Scientist: The target is a death-on-curing family toxin from a bacterial type II toxin-antitoxin system, and the binder is an antibody Fv with a heavy chain (HC) and a light chain (LC). Residues are numbered straight along each chain.
Target sequence: MINLTLEEVLLLHEKLLNITDGLAGTRDLGLLESALYGVLQGFGNEEAYPTPEQRAARLAFSITQNHPFLDGNKRTAMLVMLMTLRLNQVQIRYSQQELIRLGFSVADGSLGYEGILNWINHHKLQGSDG
Starting design: VH: EVQLVESGGGLIQPGGSLRLSCAASGLTISDGDMSWVRQAPGKGLEWVSVIFDFGTTHYADSVKGRFTISRDNSKNTLYLQMNSLRAEDTAVYYCARLHGDEDSWGQGTLVTVSS VL: DIQMTQSPSSLSASVGDRVTITCQASQDNSNNLNWYQQKPGKAPKLLIYDTNNLQTGVPSRFSGSGSGTDFTFTISSLQPEDIATYYCQQGGPDSDTFGQGTRLEIK

Predicted starting complex, target first:
């Protein structure tokens, strides 16, 4: 399984903020590290998030909730989710409107990790299974 | 082919209640966001309510507290429960999937609120 | 609530004219703005989605542009079958708001 590194996530965030003229930079780098290391958690010989879908959902949730950036936390969380899926050959279909709604619902607390995971699985393309 | 078919419209007195249904074929109601949009006679389109594919609901201010959107995934059907109806709720009600290039609309059902 | 201000409310033009309709949103929402055509007695038809993407089967004389809060819909050369009411629509985080509409007539 391919995971984004800390440096790659920082680069994605910087690129996103340059396009939208937002305030770049981190509020708390440790909170970003906590989100990224959290997907590697396990108990005994079992990984807590063994599939790309589960890791992508956990990253989206954790980055949104940890709020590690000065600006663009929701959008960065969504971008990290999408990149994690793409890097691991999981194709999903969604509109820009659906992605915006997902990000806002995670940020306002109405949707948690399980909800994000269900959303990913519901939006998978047939070809991503085979 | 995609079809959205609204039903349940009719004549109702002010203060009454009515439930609209939207039966879908060729698409799955829970695969995307579903909306109710209304149009009063001779007037423009007015968004009423949306239910997201993950179940979150939102309403226009003009109907909050009076209308409830819901769905039954086993019947592939969208609903709009309308309570405390007013004359200004008189409109053709459309069920719609407002999903970029997969946009789909029903033909509408007329609700008339009149004493 | 996102508010959509559409201008003009009605418009009369000759066949072959360039027609421009504007829509102003109260908030920037990532260019998620759509344009619909509605003919009398019919459900609305999507023409343009996400600001500037032409829906399949829609003639190339229709186009959209804009960014932020200011959006424009253009018919490059008006045809008789383009008589309709046109709406902008924006899907927001909690709404699917429509503009007030522009009634287009042929002189």
């Amino acid at each position: 399984m391919i995971n984004l590194t800390l440096e790659e996530v920082l680069l994605l965030h910087e690129k996103l903020l340059n396009i939208t003229d937002g305030l770049a930079g981190t509020r708390d780098l440790g909170l970003l590290e906590s989100a990224l290391y959290g997907v590697l958690q396990g108990f005994g010989n079992e990984e807590a998030y063994p599939t790309p879908e589960q890791r992508a959902a956990r990253l989206a949730f954790s980055i949104t909730q940890n709020h590690p950036f000065l600006d663009g936390n929701k959008r960065t969380a969504m971008l990290v989710m999408l990149m994690t899926l793409r890097l691991n050959q999981v194709q999903i279909r969604y509109s820009q409107q659906e992605l915006i709604r997902l990000g806002f619902s995670v940020a306002d607390g109405s949707l948690g990790y399980e909800g994000i995971l269900n959303w990913i699985n519901h939006h998978k393309l047939q070809g991503s299974d085979g | 082919e995609v079809q959205l078919v609204e039903s349940g419209g009719g004549l109702i007195q002010p203060g009454g209640s009515l439930r609209l249904s939207c039966a879908a074929s060729g698409l799955t109601i829970s695969d995307g966001d579903m909306s109710w949009v209304r149009q009063a006679p001779g007037k423009g389109l007015e968004w009423v309510s949306v239910i997201f594919d993950f179940g979150t609901t939102h309403y226009a201010d003009s109907v909050k507290g009076r209308f409830t959107i819901s769905r039954d995934n086993s019947k592939n059907t969208l609903y709009l429960q309308m309570n405390s109806l007013r004359a200004e709720d008189t409109a053709v009600y459309y069920c719609a999937r407002l999903h970029g290039d997969e946009d789909s609309w029903g033909q509408g059902t007329l609700v008339t609120v009149s004493s | 609530d996102i508010q959509m201000t559409q201008s003009p409310s009605s418009l009369s033009a000759s066949v072959g004219d360039r027609v421009t309709i504007t829509c102003q949103a109260s908030q920037d929402n990532s260019n998620n703005l759509n344009w619909y055509q509605q003919k009398p007695g019919k459900a609305p038809k999507l023409l343009i989605y996400d600001t500037n993407n032409l829906q399949t089967g829609v003639p190339s004389r229709f186009s959209g542009s804009g960014s932020g809060t200011d959006f424009t819909f253009t018919i490059s050369s008006l045809q008789p079958e383009d008589i309709a009411t046109y709406y902008c629509q924006q899907g927001g985080p909690d709404s699917d708001t429509f503009g007030q509409g522009t009634r287009l007539e042929i002189k």
How does the starting design sit?

Colleague: On a patch rich in arginine, histidine and glutamine. In the model, HC D33 and LC D96 form salt bridges with the target's R101, and HC F52 packs on that same arginine. HC F54 sits among the target's L102, S105, L111 and W119, while LC P93 rests on I100 and F104. HC D101 and E102 both pair with the target's R93. One awkward spot is HC D53, which bonds to H123 but lies near E98, a like charge. All of this is computed: the structures are models, and each verdict on binding comes from a predicted interface score, not an experiment.

Scientist: Start with HC F52→D + LC N32→S. Does this mutant become less sticky toward the target?

Colleague: Yes, much less sticky by prediction, so the starting design remains the parent. In the parent, HC F52 packs on the target's R101 and LC N32 on its Q97. Neither replacement is placed with confidence. Losing the broad aromatic face over R101 probably hurts, but the two swaps came together, so the blame can't be divided.

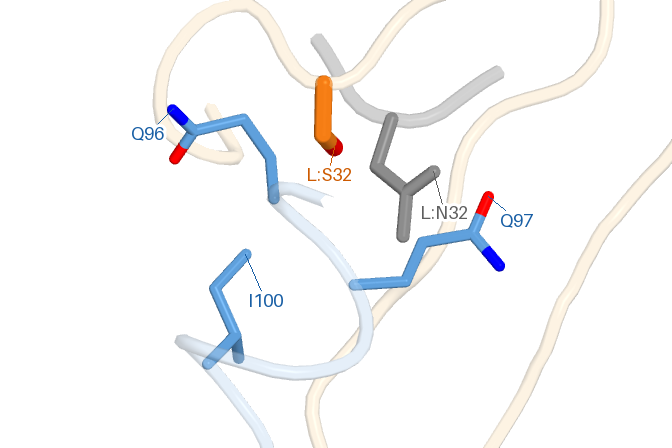
LC N32→S near the target's Q96, Q97 and I100, with the old side chain in gray, the new one in orange and the target's residues in blue. Throughout, dashed lines are the polar contacts of just the one model drawn; the description keeps to bonds found in a majority of the models.

Scientist: HC G100→Y + LC N32→T: tighter or looser?

Colleague: Tighter, by prediction, and this mutant becomes the parent. HC G100 had no steady contact; Y100 now packs on the target's S95. LC T32 packs on Q96, where N32 had packed on Q97. HC D31 loses its hydrogen bond to H122, while D53 now packs on H123. The likeliest gain is the surface a tyrosine adds where glycine had no side chain to offer.

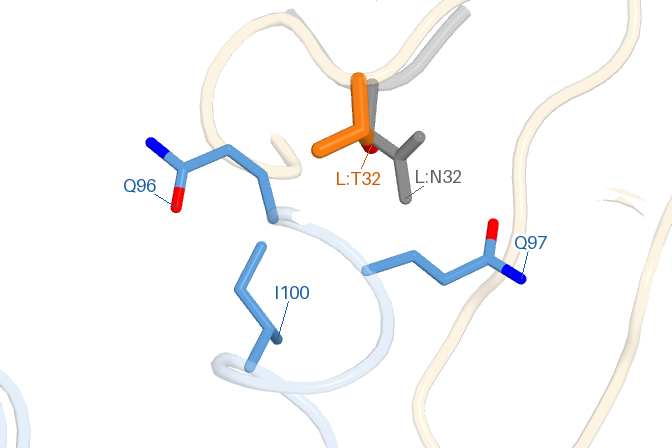
LC N32→T, with the target's Q96, Q97 and I100.

Scientist: True or false: HC S30→K + LC D96→E is predicted to bind less tightly than the parent.

Colleague: True; it is predicted to be weaker, and the parent stays. LC E96 keeps the salt bridge to the target's R101 but loses D96's hydrogen bond to Q97. HC K30 finds no steady partner, where S30 had only grazed H122. Elsewhere, HC E102 loses its salt bridge with R93 and D53 its packing on H123. Glutamate has the same charge but is longer, so it may fit this spot less well.

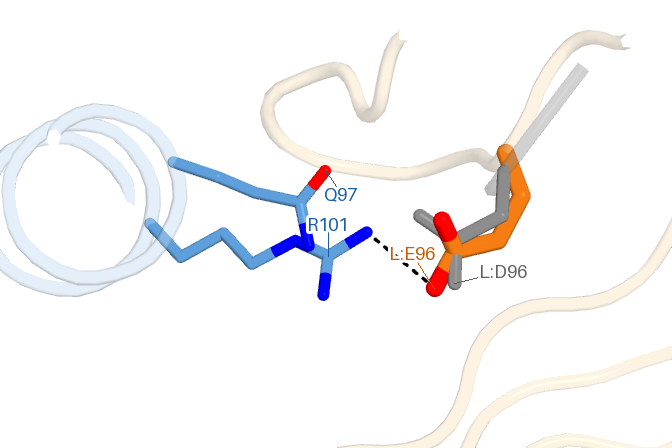
LC D96→E, with the target's Q97 and R101.

Scientist: Next is HC D53→E + LC D96→S. Less sticky?

Colleague: Yes, far less sticky in the prediction; no change of parent. HC D53 bonds to the target's W119 and H123 and packs on H123, despite having E98 nearby. LC D96 holds R101 and Q97. The model is unsure where either new side chain goes. Serine has no charge to offer R101, which is a plausible part of the loss, though E53 may share in it.

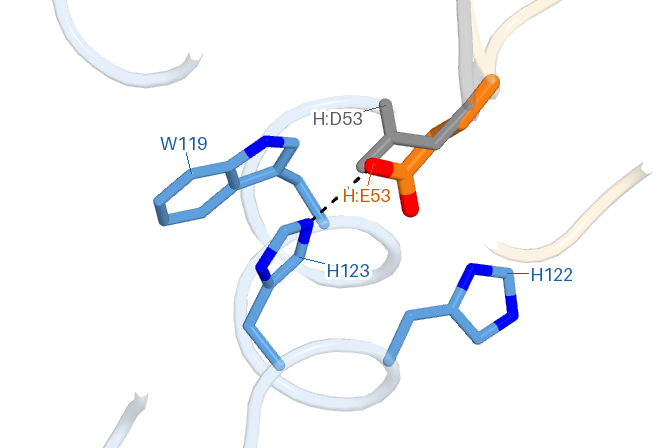
HC D53→E, with the target's W119, H122 and H123.

Scientist: HC G32→A + HC D101→N: tighter or looser?

Colleague: Neither, really; predicted binding is about equal, and the parent is kept. HC N101 only grazes the target's R93, so D101's salt bridge is gone. HC A32 touches E98 as lightly as G32 did. HC E102 still pairs with R93, which may be why losing one of two acids there costs so little. LC S30 also gains a backbone hydrogen bond to Q96.

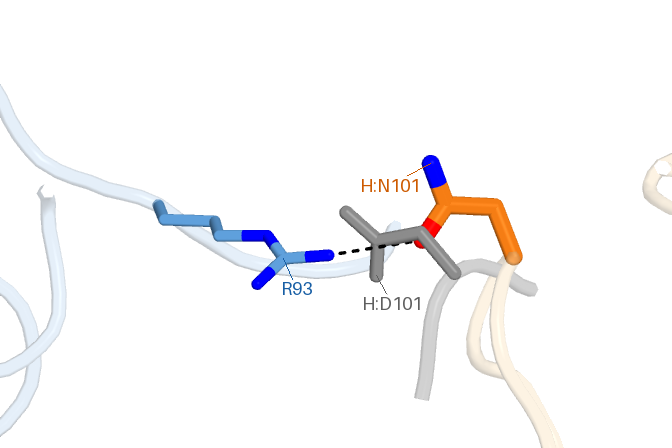
HC D101→N, with the target's R93.

Scientist: True or false: HC G32→H + LC D96→Y is predicted to bind less tightly than the parent.

Colleague: True, and by a wide margin, so the parent holds. HC G32 had little contact to lose, but LC D96 had its salt bridge to the target's R101 and its bond to Q97. Neither new side chain settles into a trustworthy position. Tyrosine can't replace the negative charge, though the bulkier H32 could also be at fault.

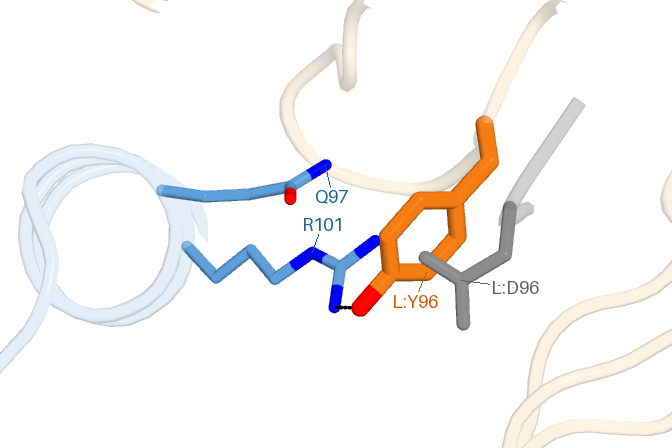
LC D96→Y, with the target's Q97 and R101.

Scientist: With LC T32→Q + LC G92→E, does the mutant become less sticky?

Colleague: Yes, it is predicted to be less sticky, and the parent stays. LC Q32 shifts its packing from the target's Q96 to Q97. LC E92 keeps the backbone hydrogen bond to R101 that G92 made. HC D53 stops packing on H123, and HC D33 is no longer close to E98, which should be a relief. These contacts don't really account for the drop.

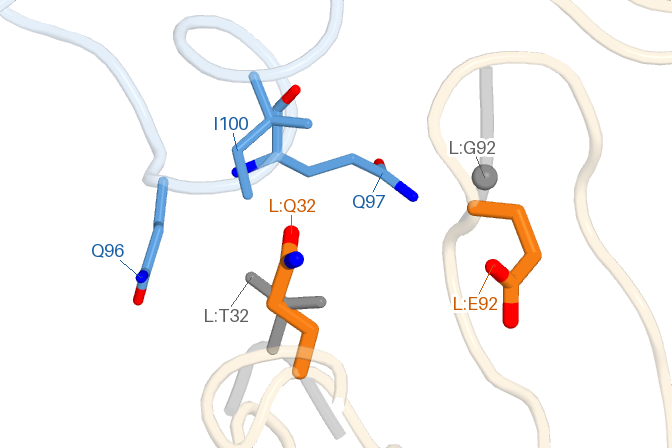
LC T32→Q and LC G92→E, with the target's Q96, Q97 and I100.

Scientist: HC E102→V + LC D96→P: tighter or looser?

Colleague: Much looser, by prediction; the parent is unchanged. HC E102 packs on the target's R93 and forms a salt bridge with it, and LC D96 does its usual work on R101 and Q97. The modelled placement of both new residues is unreliable. Two acids facing two arginines become uncharged side chains, which likely explains much of the damage.

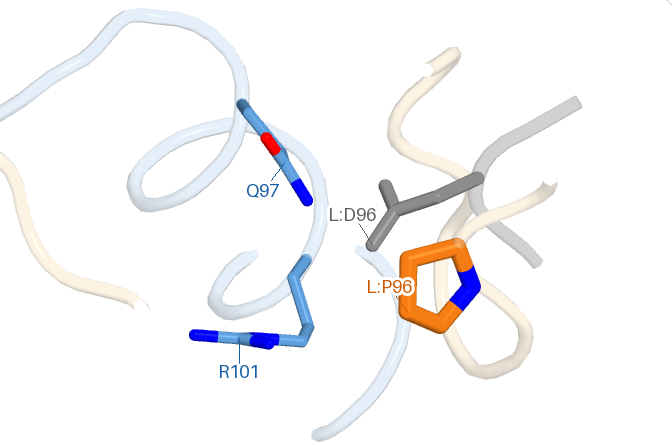
LC D96→P, with the target's Q97 and R101.

Scientist: True or false: HC T56→N + LC S30→D is predicted to bind less tightly than the parent.

Colleague: False; it is predicted to bind more tightly, and it becomes the new parent. HC T56 had no steady contact, whereas N56 hydrogen-bonds to the target's S105 and S110. LC S30 had only brushed I100; D30 packs on it, forms a salt bridge with R75 and makes a backbone hydrogen bond to Q96. HC S30 and D31 also bond to H122, while E102 loses its salt bridge with R93. A new acid facing an arginine and a new polar group facing two serines both make sense, but their shares are unknown.

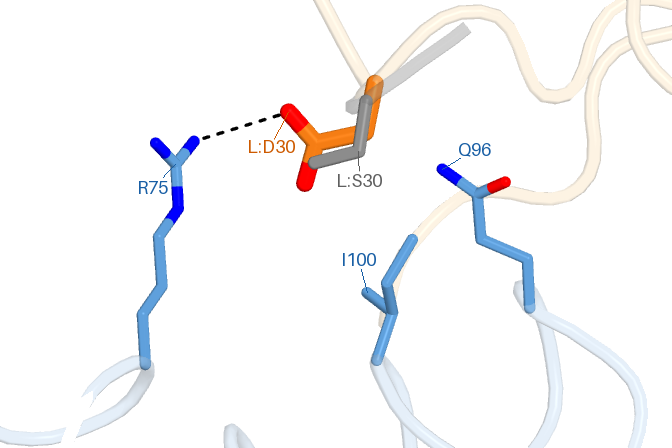
LC S30→D, with the target's R75, Q96 and I100.

Scientist: Does HC G32→S + LC S95→F make the mutant less sticky?

Colleague: Yes, far less sticky in the prediction, so the parent stands. Yet the contacts barely show why. LC F95 keeps the backbone hydrogen bond to the target's R101, HC S32 still just grazes E98, and HC Y100 even gains packing on Y94. Phenylalanine's bulk may be poorly tolerated there, but that is a guess.

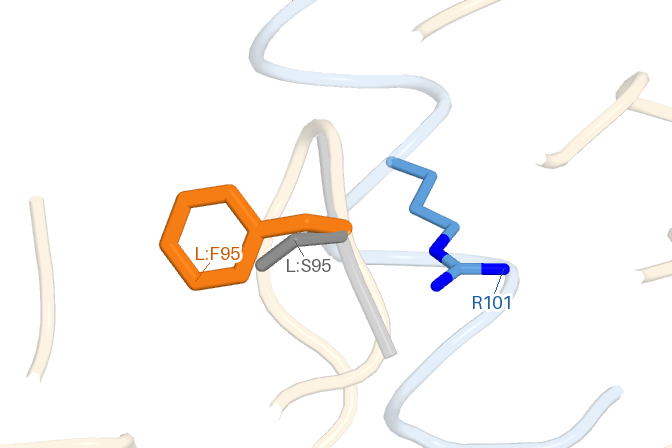
LC S95→F, with the target's R101.

Scientist: HC D101→Y + LC N29→H: tighter or looser?

Colleague: Tighter, by prediction, and it takes over as the parent. HC D101 was by now only brushing the target's R93. Y101 packs on R93, Y94, S95 and E98 and hydrogen-bonds to E98. LC H29 has no steady contact, and N29 had little. The gain comes despite losing the HC S30 and D31 bonds to H122 and the LC D30 salt bridge with R75. A large aromatic side chain that can also hydrogen-bond seems to suit this mixed surface.

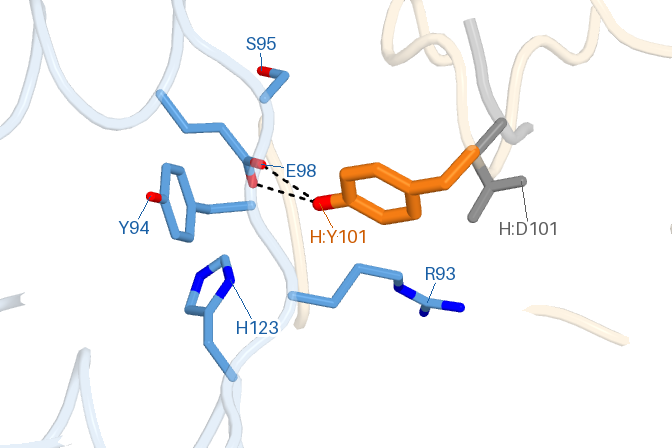
HC D101→Y, with the target's R93, Y94, S95, E98 and H123.

Scientist: True or false: HC Y101→S + LC G92→D is predicted to bind less tightly than the parent.

Colleague: True, much less tightly, and the parent remains. HC S101 has no steady contact, so everything Y101 did at the target's R93, Y94, S95 and E98 disappears. HC H99 also stops packing on E98. The HC S30 and D31 bonds to H122 return without rescuing the prediction. LC D92 keeps the backbone bond to R101. Serine is probably too small to fill tyrosine's place, though D92 may contribute.

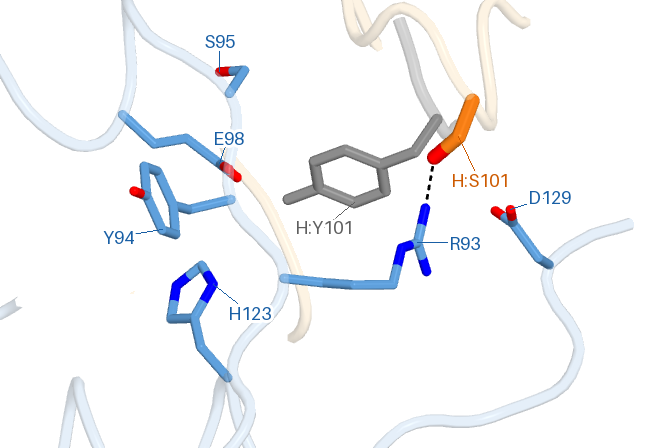
HC Y101→S, with the target's R93, Y94, S95, E98, H123 and D129.

Scientist: And HC H99→E + LC T51→A: less sticky?

Colleague: No, stickier by prediction, and this mutant becomes the parent. HC H99 bonded to and packed on the target's E98. E99 hydrogen-bonds to S95 and Q97 and packs on Q97 and E98, although its charge now sits near E98's. HC L98 gains a backbone bond to Q97, and the HC Y100 side chain bonds to the backbone of Y94. LC position 51 has no steady contact before or after. The new polar contacts probably outweigh the repulsion.

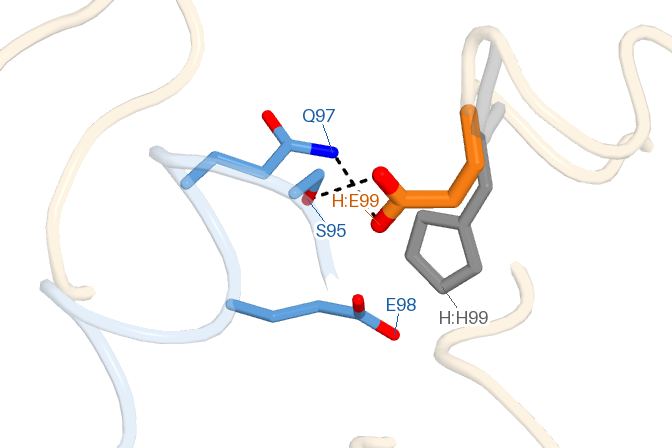
HC H99→E, with the target's S95, Q97 and E98.

Scientist: HC D53→A + LC G92→Y: tighter or looser?

Colleague: Looser, by prediction, so the parent is kept. HC A53 only grazes the target's H123, losing D53's hydrogen bond, though it also removes a like charge near E98. LC Y92 keeps the backbone bond to R101. HC N56 loses its bond to S105, and E99 its packing on Q97. Alanine can't replace aspartate's polar contact, which may matter more than easing the repulsion.

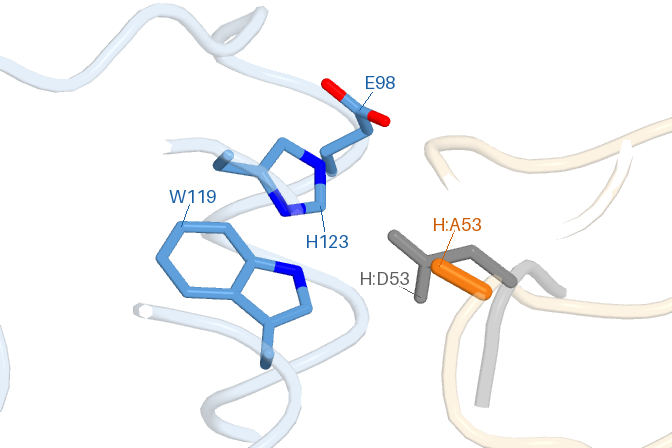
HC D53→A, with the target's E98, W119 and H123.

Scientist: So which design ends up best?

Colleague: The mutant that brought in HC E99 and LC A51, on top of the swaps already carried forward. It is predicted to bind far more strongly than the starting design.
Final design: VH: EVQLVESGGGLIQPGGSLRLSCAASGLTISDGDMSWVRQAPGKGLEWVSVIFDFGNTHYADSVKGRFTISRDNSKNTLYLQMNSLRAEDTAVYYCARLEYYEDSWGQGTLVTVSS VL: DIQMTQSPSSLSASVGDRVTITCQASQDHDNTLNWYQQKPGKAPKLLIYDANNLQTGVPSRFSGSGSGTDFTFTISSLQPEDIATYYCQQGGPDSDTFGQGTRLEIK

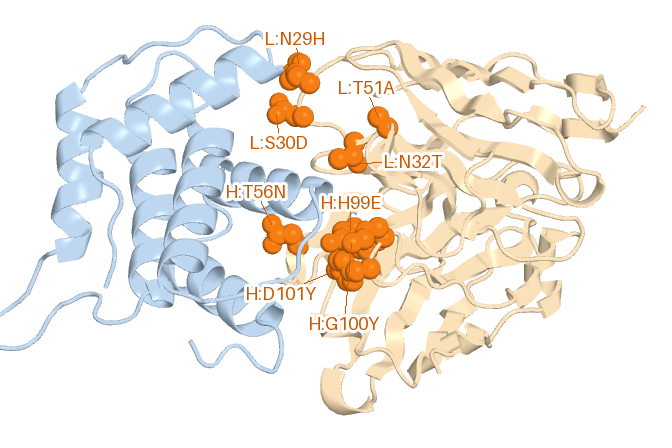
The whole final complex, with the target in pale blue, the binder in pale orange and the side chains that differ from the start as orange spheres.

Scientist: What does this target want from a binder?

Colleague: The predictions favor an acid at LC 96 facing the target's R101, specifically aspartate: E, S, Y and P all appear in weaker mutants, though always beside another swap. They favor keeping HC D53 too, since E and A both came with losses. HC 101 favors a large aromatic: tyrosine came with a gain, asparagine was neutral and serine came with a steep drop. Tyrosine at HC 100, glutamate at HC 99, asparagine at HC 56, and aspartate at LC 30 with threonine at LC 32 all arrived in improved mutants, but none was tested alone.

Keep HC F52 over R101, and HC F54 in its greasy pocket, though F54 was never varied. Be wary of replacing LC G92 or S95: their backbone bonds to R101 persist, yet every mutant changed there is predicted to be weaker. At HC 32, alanine looks harmless, while histidine and serine appear only in much weaker mutants.